Design review: a 75-residue minibinder against Ten1 from Candida

Target, Ten1 protein from Candida (possibly one domain of it): MILVIFFPYEFNRNQHQINGYLHYKSRAMTHIVVSPSLLPELLPKASANSPKHIRLFCQILSYEPSRFMLTVGKVPMLSNVDNDPIDINVKELLATSTSSLSFEVGDVIEIDGCFNGRKVEPISICEMQWSDVTIEKLQVLDYMSDMKPL
Starting binder, the first parent sequence: SEKEEKKKELKEQYNKNKLIKKYQPSFLEDADDLLPLVEDDDDGDEKPVSVAPKDLHKFAKKRMKKIEKKLKKLD

The predicted pose of the binder on its target:
């Protein structure tokens, strides 16, 4: 009985991975971004008719509840340039979220959503999972987004 | 001098690409994820590109070779 339970449980974990893989196979190409202010330059083909799916790693700089406005910037240890924040409206996310969301200034978060060329439309927000994402890996992504012409 | 400042910038970019070439972004679990970058074209204009994680080392290596050629021209 115990062995049977563990084997099915292990295969159920693989099903979670399969569901994530099937999500990518539906042509949901996800763009990993660590520089919020550079979104227009990094994804210039993004538009309302062709939004780009993104995973944005950032830090909460402020939250204005009366306007549903979240302001985010670069994770502090990444920035060796001015921190240019962006504003993200979370009204629809809060209205449709099944989980309780809390926005604390200073929190480092991952925003899964779409960029439409003008603004980020968040689908989910969670605290950054440091076990899968290290500051060193984020630094490499930061170097990539800040490449200068030769 | 202008020549020495350009050499400093090229060496800094070389070192950044060396780190990118060496570093594998293991937190990207799917090879279909894309990393948006800005790349110089042959005309010197910047253009956006998207690179799969498995191709980062090739992209970085290509830029390092380009930097080496420019550094030789400054010597």
């Amino acid at each position: 009985m115990i062995l049977v339970i563990f084997f099915p449980y292990e295969f159920n974990r693989n099903q979670h991975q399969i569901n994530g893989y099937l999500h990518y196979k539906s042509r949901a190409m996800t763009h990993i971004v660590v520089s919020p202010s550079l979104l227009p330059e990094l994804l210039p083909k993004a538009s309302a008719n062709s939004p780009k799916h993104i995973r944005l790693f950032c830090q909460i700089l402020s939250y204005e509840p009366s306007r549903f406005m979240l302001t985010v910037g670069k994770v502090p240890m990444l920035s060796n340039v001015d921190n240019d924040p962006i504003d993200i409206n979370v009204k629809e996310l809060l209205a449709t979220s099944t989980s309780s969301l809390s926005f604390e200034v200073g929190d480092v978060i991952e925003i899964d959503g779409c960029f439409n060329g003008r603004k980020v439309e968040p689908i989910s927000i969670c605290e950054m999972q440091w076990s899968d994402v290290t500051i060193e890996k984020l630094q490499v992504l930061d170097y990539m987004s800040d490449m200068k012409p030769l | 001098s202008e020549k020495e400042e350009k050499k400093k910038e090229l060496k800094e970019q070389y070192n950044k690409n060396k780190l990118i070439k060496k570093y594998q972004p293991s937190f990207l679990e799917d090879a279909d994820d894309l990393l948006p970058l800005v790349e110089d074209d042959d005309d010197g204009d910047e253009k956006p590109v998207s690179v799969a994680p498995k191709d980062l080392h090739k992209f970085a290596k290509k830029r390092m070779k380009k930097i080496e050629k420019k550094l030789k021209k400054l010597d």

Every structure and every effect described here was computed by a structure prediction model, and none has been tested by experiment.

1. The first variant carried L37E, P48G and L56K. In the parent sequence, Leu37 (strand 1) and Leu56 (helix 3) both lay against the target's Met144, while Pro48, in a loop, touched the target's Pro44. The variant ranked worse, and the parent sequence was kept. The model could not place the new side chains reliably, so their contacts are unknown. A likely reason is that two charged groups, Glu37 and Lys56, replaced greasy ones beside a nonpolar methionine; the share due to P48G cannot be separated.

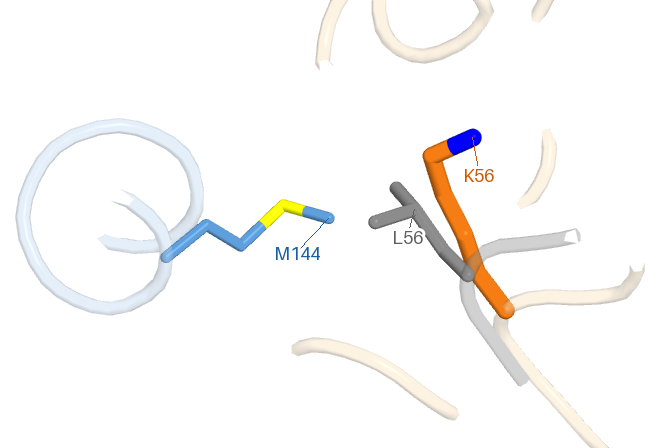
L56K in close-up, with the old side chain in gray, the new one in orange and the target's Met144 in blue. Dashes in these pictures mark polar contacts in a single prediction; the text counts only contacts that most of the models share.

2. Next came N17R, E29S and K70R. Asn17 (helix 1) only grazed the target's Met147, Glu29 (helix 2) had no lasting contact with the target, and Lys70 (helix 3) lay along the target's Leu150. Together the replacements were computed to be unfavorable, and none was carried forward. No dependable placement was available for the new residues. The contacts do not explain the loss, particularly as K70R keeps the positive charge.

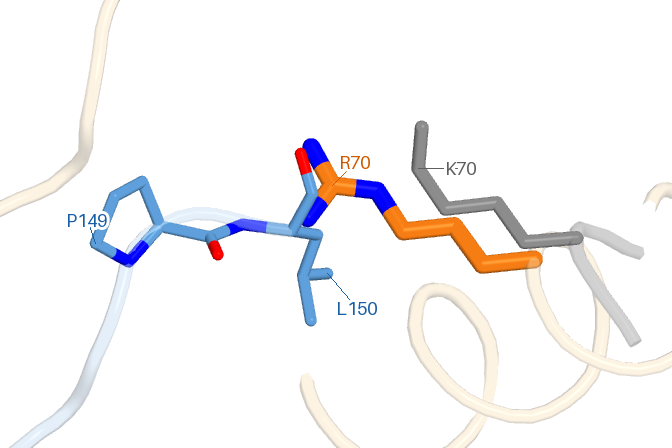
K70R, with the variant laid onto the earlier design's pose, near the target's Pro149 and Leu150.

3. This variant combined L28V, E29M and E46F. Leu28 (helix 2) packed against the target's Ile32, Glu29 faced no steady partner, and Glu46, in a loop, rested on the target's Pro149. The predicted interaction was essentially unchanged, so the parent sequence stayed in place. The positions of the new side chains were uncertain. Valine is smaller than leucine but equally nonpolar, which may be why Ile32 tolerated it, although small effects from the three replacements could also have cancelled.

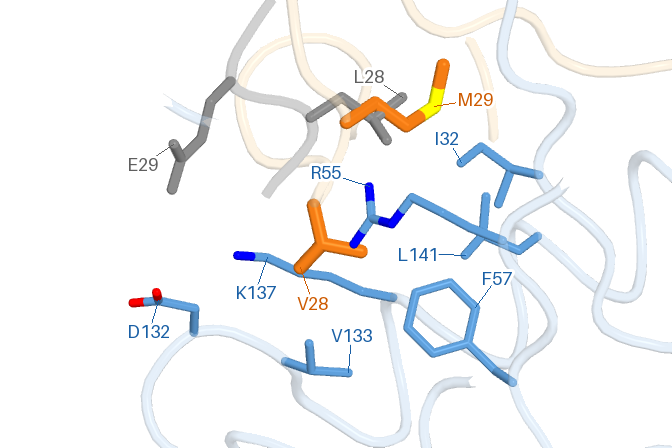
L28V and E29M, shown with the target's Ile32, Arg55, Phe57, Asp132, Val133, Lys137 and Leu141.

4. Two replacements were made here, L19F and R63L. Leu19 (helix 1) packed against the target's Tyr143. Arg63 (helix 3) lay against the target's Met147 and Leu150, and its side chain hydrogen-bonded to the backbone of the target's Lys148. The modelled interaction got weaker, and both replacements were dropped. Neither new residue could be placed with confidence. Leucine's side chain cannot form a hydrogen bond, so losing the one made by Arg63 probably contributed; what L19F did alone remains open.

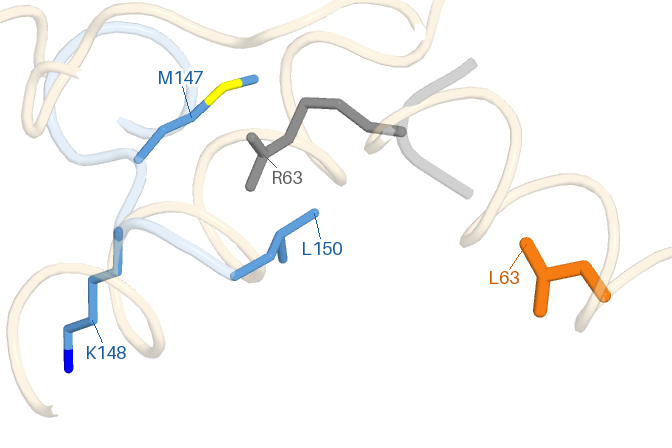
R63L, with the variant laid onto the earlier design's pose, near the target's Met147, Lys148 and Leu150.

5. L19W, F27R and P36M were introduced together. Leu19 packed on the target's Tyr143; Phe27 (helix 2) sat among the target's Asp132, Val133 and Lys137; Pro36 (strand 1) touched the target's His31, Leu42 and Leu43. This variant ranked worse than the parent sequence, which was retained. The new contacts could not be read with any certainty. One plausible cause is F27R, which exchanges an aromatic ring for a positive charge near Lys137, but the other two replacements may have mattered as well.

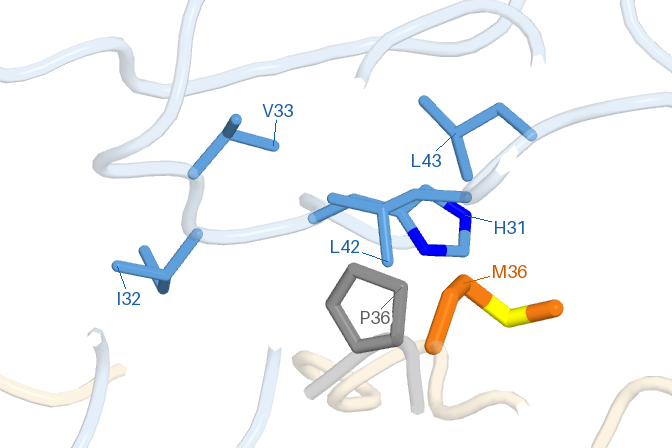
P36M, with the variant laid onto the earlier design's pose, near the target's His31, Ile32, Val33, Leu42 and Leu43.

6. Another variant paired F27R with Q13D and R63D. Gln13 (helix 1) rested on the target's Lys148, Phe27 filled the same place beside Asp132, Val133 and Lys137, and Arg63 reached Met147, Leu150 and the backbone of Lys148. The set was expected to hurt binding, and the parent sequence did not change. Again the model offered no reliable view of the new side chains. Asp63 is much shorter than arginine and probably could not cover the same nonpolar surface, while F27R again removed a ring; the two effects cannot be told apart.

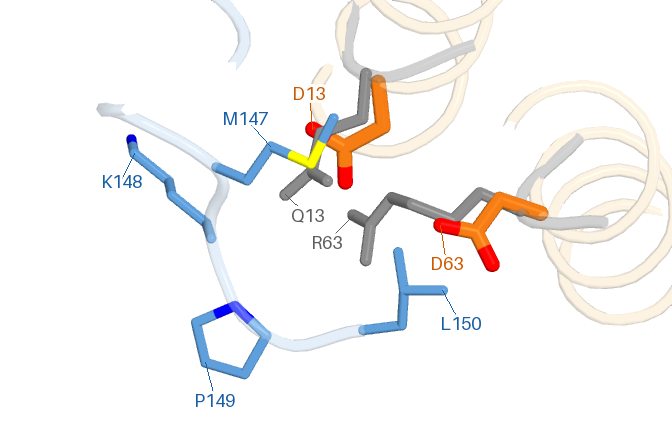
R63D and Q13D, with the variant laid onto the earlier design's pose, near the target's Met147, Lys148, Pro149 and Leu150.

7. Here the replacements were Y23R and D30V. Tyr23, in the loop after helix 1, packed on the target's Lys137 and Val140, whereas Asp30 (helix 2) had no steady contact. The result was a predicted loss, and neither replacement was kept. Where the new residues settled is unclear. Arg23 would bring a positive charge towards Lys137 and give up the aromatic ring, which offers a reasonable explanation, though D30V was not tested separately.

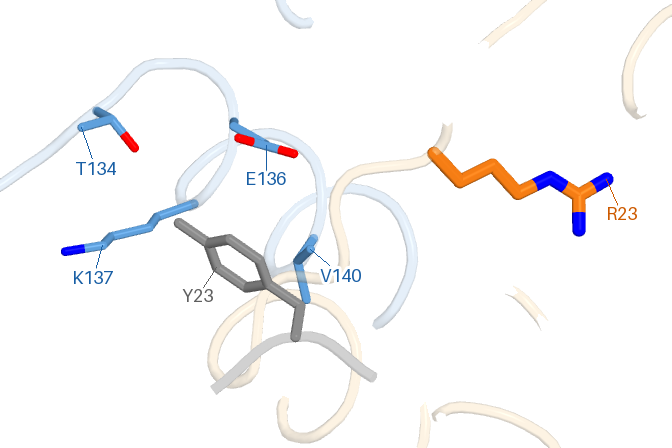
Y23R, with the variant laid onto the earlier design's pose, near the target's Thr134, Glu136, Lys137 and Val140.

8. This variant brought in L19Y and V38P. Leu19 packed on the target's Tyr143, and Val38, in a loop, grazed the target's Leu42 and Met147. It ranked far better, and both replacements were carried forward in a new parent sequence. Tyr19 now packed on the target's Glu136, Gln139, Val140 and Tyr143, and Pro38 on Leu42 and Ser145. Elsewhere, the binder's Lys16 gained a salt bridge with the target's Asp146. Tyrosine combines a ring with a polar hydroxyl, which probably suits that mixed patch, but the gain belongs to the pair.

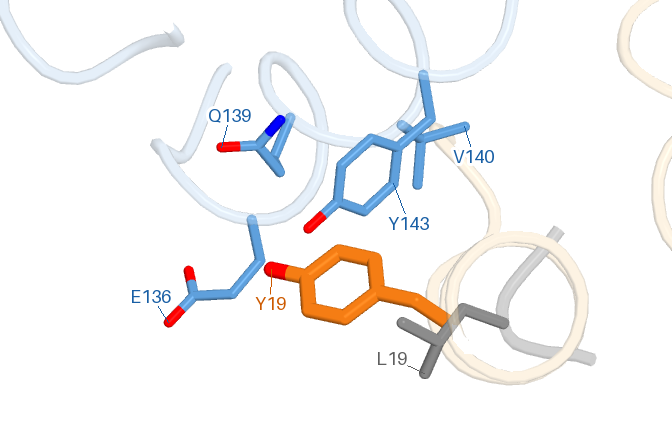
L19Y beside the target's Glu136, Gln139, Val140 and Tyr143.

9. D30L and D33E were then tried on the new parent sequence. Asp30 had no steady contact; Asp33, in a loop, packed on the target's Ile32 and formed a salt bridge with the target's Arg55. The variant was computed to be strongly unfavorable and was set aside. Leu30 did reach Ile32, and Glu33 kept the salt bridge while also touching Thr30. However, the whole pose shifted, and the binder's Lys16 lost its salt bridge with Asp146, as Ser26 did its hydrogen bond to Lys137. Those lost polar contacts may outweigh the local gains.

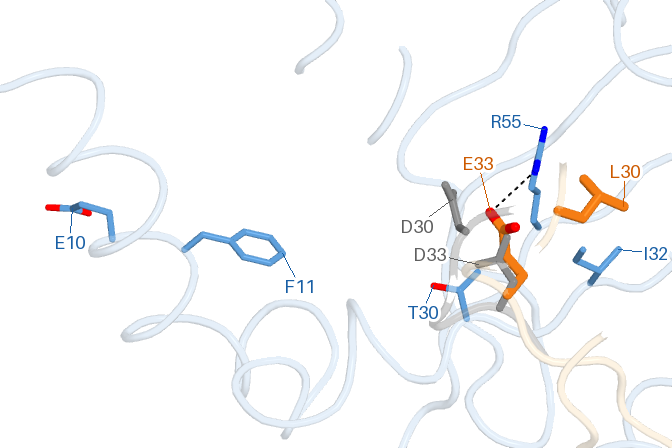
D33E and D30L, shown with the target's Glu10, Phe11, Thr30, Ile32 and Arg55.

10. D33E returned, this time with P36A. Asp33 held the same contacts with Ile32 and Arg55, and Pro36 packed on the target's His31 and Leu42. The predicted loss was large, and the parent sequence remained as it was. The new side chains had no trustworthy placement. Nothing in the contacts accounts for a drop of this size: glutamate keeps the acidic charge, and alanine, though smaller, is still nonpolar.

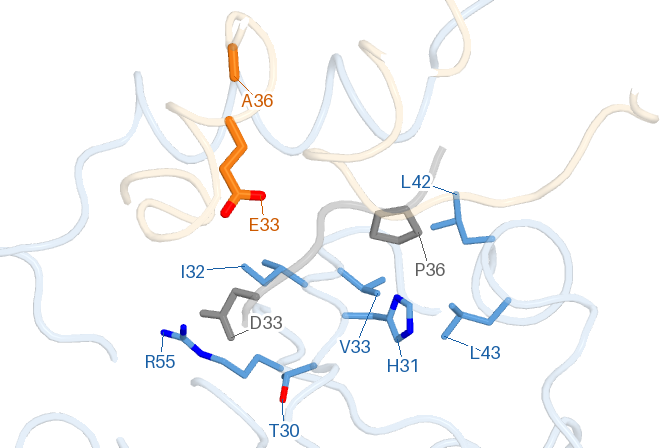
P36A and D33E, with the variant laid onto the earlier design's pose, near the target's Thr30, His31, Ile32, Val33, Leu42, Leu43 and Arg55.

11. This variant joined D33E to N17T and L34P. Asn17 only brushed the target's Met147; Asp33 contacted Ile32 and Arg55; Leu34, in the same loop, packed on the target's Met29 and shared backbone hydrogen bonds with Thr30 and Ile32. The variant ranked better, and all three replacements entered the parent sequence. The pose shifted: Glu33 now packed on Met29 and His31 and took up a backbone pairing with Thr30, while Pro34 barely met Met29. The binder's Asp32 took over the salt bridge with Arg55, and Phe27 gained the target's Leu141. Keeping an acid paired with Arg55 while adding nonpolar contact may explain the gain, which cannot be assigned to one replacement.

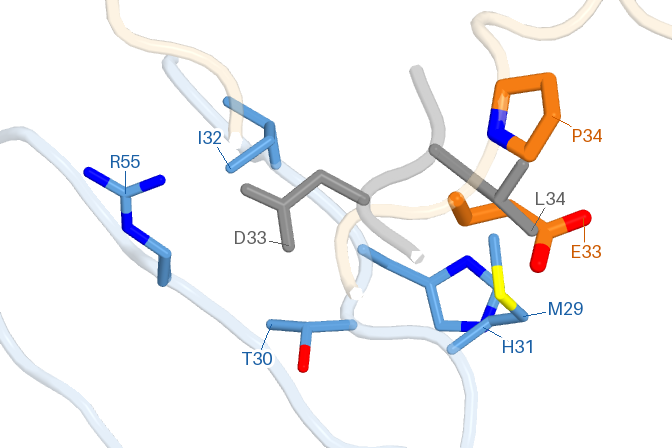
D33E and L34P, shown with the target's Met29, Thr30, His31, Ile32 and Arg55.

12. The next set was L35I, P36A and S50A. Leu35 (strand 1) packed on the target's Leu141 and Met144, Pro36 only skimmed Met144, and Ser50 (strand 2) had no steady contact. Together they were expected to help, and all were carried forward. In another shifted pose, Ile35 packed on Ile32 and Met144; Ala36 packed on Met29 and His31 and formed a backbone hydrogen bond with Thr30; Ala50 touched Met29. Phe27 and Leu28 also gained nonpolar contacts, although Ser26 lost its hydrogen bond to Lys137. Modest nonpolar side chains probably fit this methionine-rich surface well, but the three contributions are not separable.

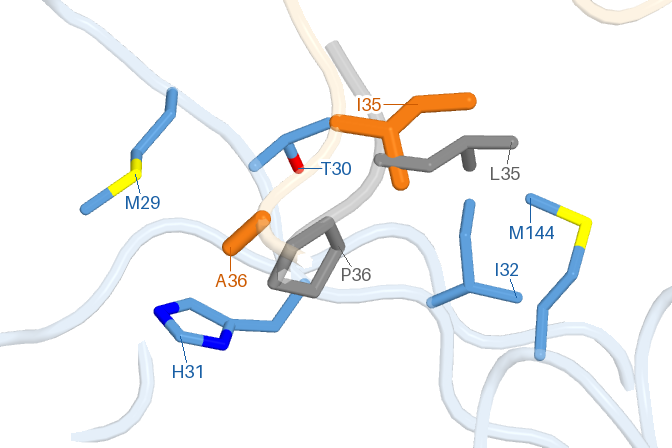
L35I and P36A, with the old binder laid onto the new pose, near the target's Met29, Thr30, His31, Ile32 and Met144.

13. E9K, A36V and L37Q followed. Glu9 (helix 1) had no steady contact, Ala36 held the contacts just described, and Leu37 packed on the target's Met147. The modelled interaction became much weaker, so the parent sequence stood. Val36 lost its steady contacts, including the backbone bond with Thr30, and Gln37 only skimmed Met144. Phe27 also lost Met128 and Asp132. Polar Gln37 is probably a poor match for the methionines, while bulkier Val36 may have disturbed the strand; their shares are unknown.

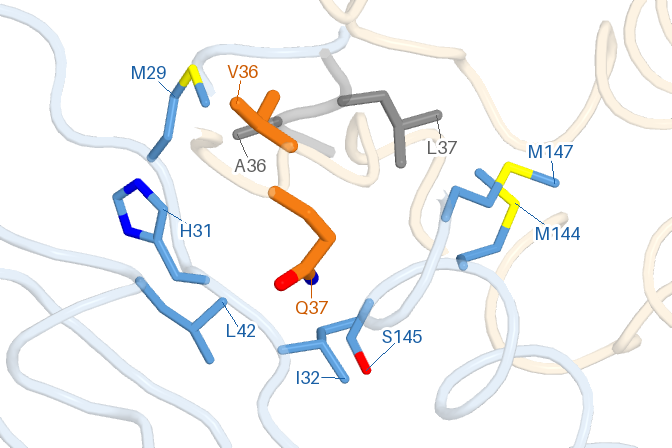
A36V and L37Q, shown with the target's Met29, His31, Ile32, Leu42, Met144, Ser145 and Met147.

14. K16F and D32Q were tested together. Lys16 (helix 1) packed on the target's Tyr143 and held a salt bridge with Asp146, while Asp32, in a loop, now had no steady contact. The variant ranked far worse, and neither replacement was adopted. No new contacts could be assigned with confidence. Phenylalanine has no charge to pair with Asp146, which is a likely source of the loss, with any effect of D32Q unresolved.

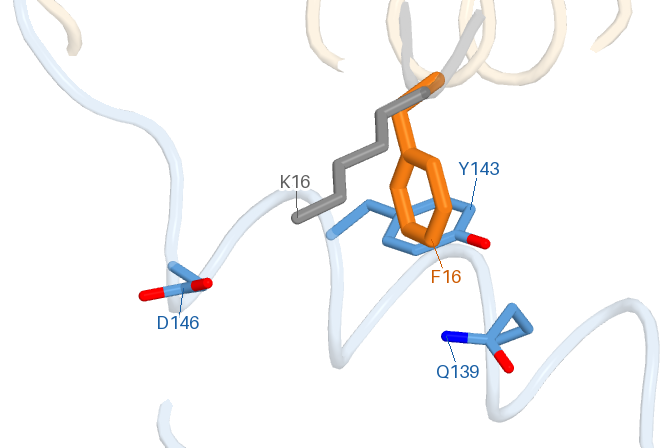
K16F, with the variant laid onto the earlier design's pose, near the target's Gln139, Tyr143 and Asp146.

15. This variant contained Y23F, E33D and D40W. Tyr23 packed on the target's Glu136; Glu33 packed on Thr30 but sat near the like-charged Asp112; Asp40, in a loop, rested on Leu150. The ranking was about level with the parent sequence, which was kept. All three new residues held the same partners, and Phe27 gained a hydrogen bond from its backbone to Arg55. The unchanged contacts fit the flat result: Phe23 keeps the ring and Asp33 keeps the charge, including its awkward closeness to Asp112.

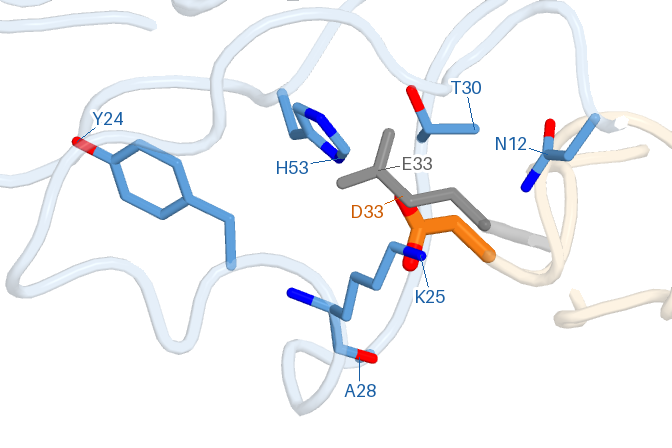
E33D, shown with the target's Asn12, Tyr24, Lys25, Ala28, Thr30 and His53.

16. K16E, I35A and P38I were combined. Lys16 again bridged to Asp146 and packed on Tyr143, Ile35 packed on Ile32 and Met144, and Pro38 lay against the target's Met147, Lys148 and Pro149. A large predicted loss resulted, and the parent sequence was unchanged. The new side chains could not be located reliably. Glu16 would put a negative charge near Asp146, a probable cause of repulsion, although I35A also removed nonpolar bulk and P38I may have contributed.

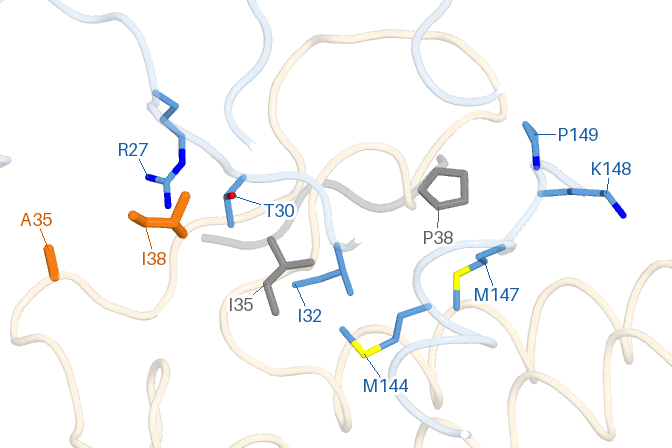
P38I and I35A, with the variant laid onto the earlier design's pose, near the target's Arg27, Thr30, Ile32, Met144, Met147, Lys148 and Pro149.

The best-ranked design overall was the variant from paragraph 12, predicted to be far better than the starting binder. It carries L19Y, V38P, N17T, D33E, L34P, L35I, P36A and S50A.

Final design: SEKEEKKKELKEQYNKTKYIKKYQPSFLEDADEPIALPEDDDDGDEKPVAVAPKDLHKFAKKRMKKIEKKLKKLD

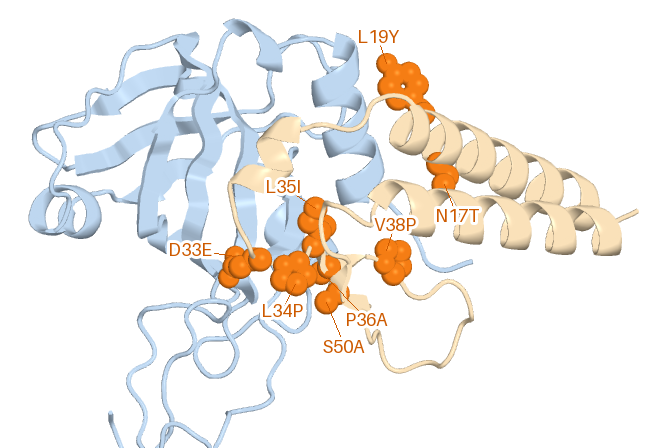
The whole final complex, with the target in pale blue, the binder in pale orange and the side chains that differ from the start as orange spheres.

What the predictions favor is a largely nonpolar binding face with a few well-placed charges. On helix 1, position 16 appears to need a positive charge for the target's Asp146: both Phe and Glu came with large losses, though always in company. Position 19 favors Tyr, which spans Glu136 to Tyr143; Phe and Trp appeared only in weaker sets, so they are not excluded by themselves. Position 23 seems to want an aromatic ring, with Phe about as good as Tyr and Arg unfavorable in its one set.

Phe27 on helix 2 is best left as a large aromatic among Phe57, Met128, Asp132, Lys137 and Leu141, since both sets containing Arg there ranked worse. On strand 1, the predictions favor Ile35, Ala36 and Leu37 against Met29, Ile32, Met144 and Met147. Charged or polar residues at 37 are best avoided. Ala36 deserves some caution, as it appeared in one losing set before it joined a winning one. An acid at 33 is acceptable as either Asp or Glu in the final setting, but its success depended on its neighbors.

On helix 3, Arg63 is worth keeping for its contact with Met147 and Leu150 and its hydrogen bond to the backbone of Lys148; Leu and Asp both appeared in losing sets. Leu56 should probably stay nonpolar beside Met144. Because nearly every result came from several replacements at once, single replacements at 19, 36 and 38 would be the most useful way to sharpen these lessons.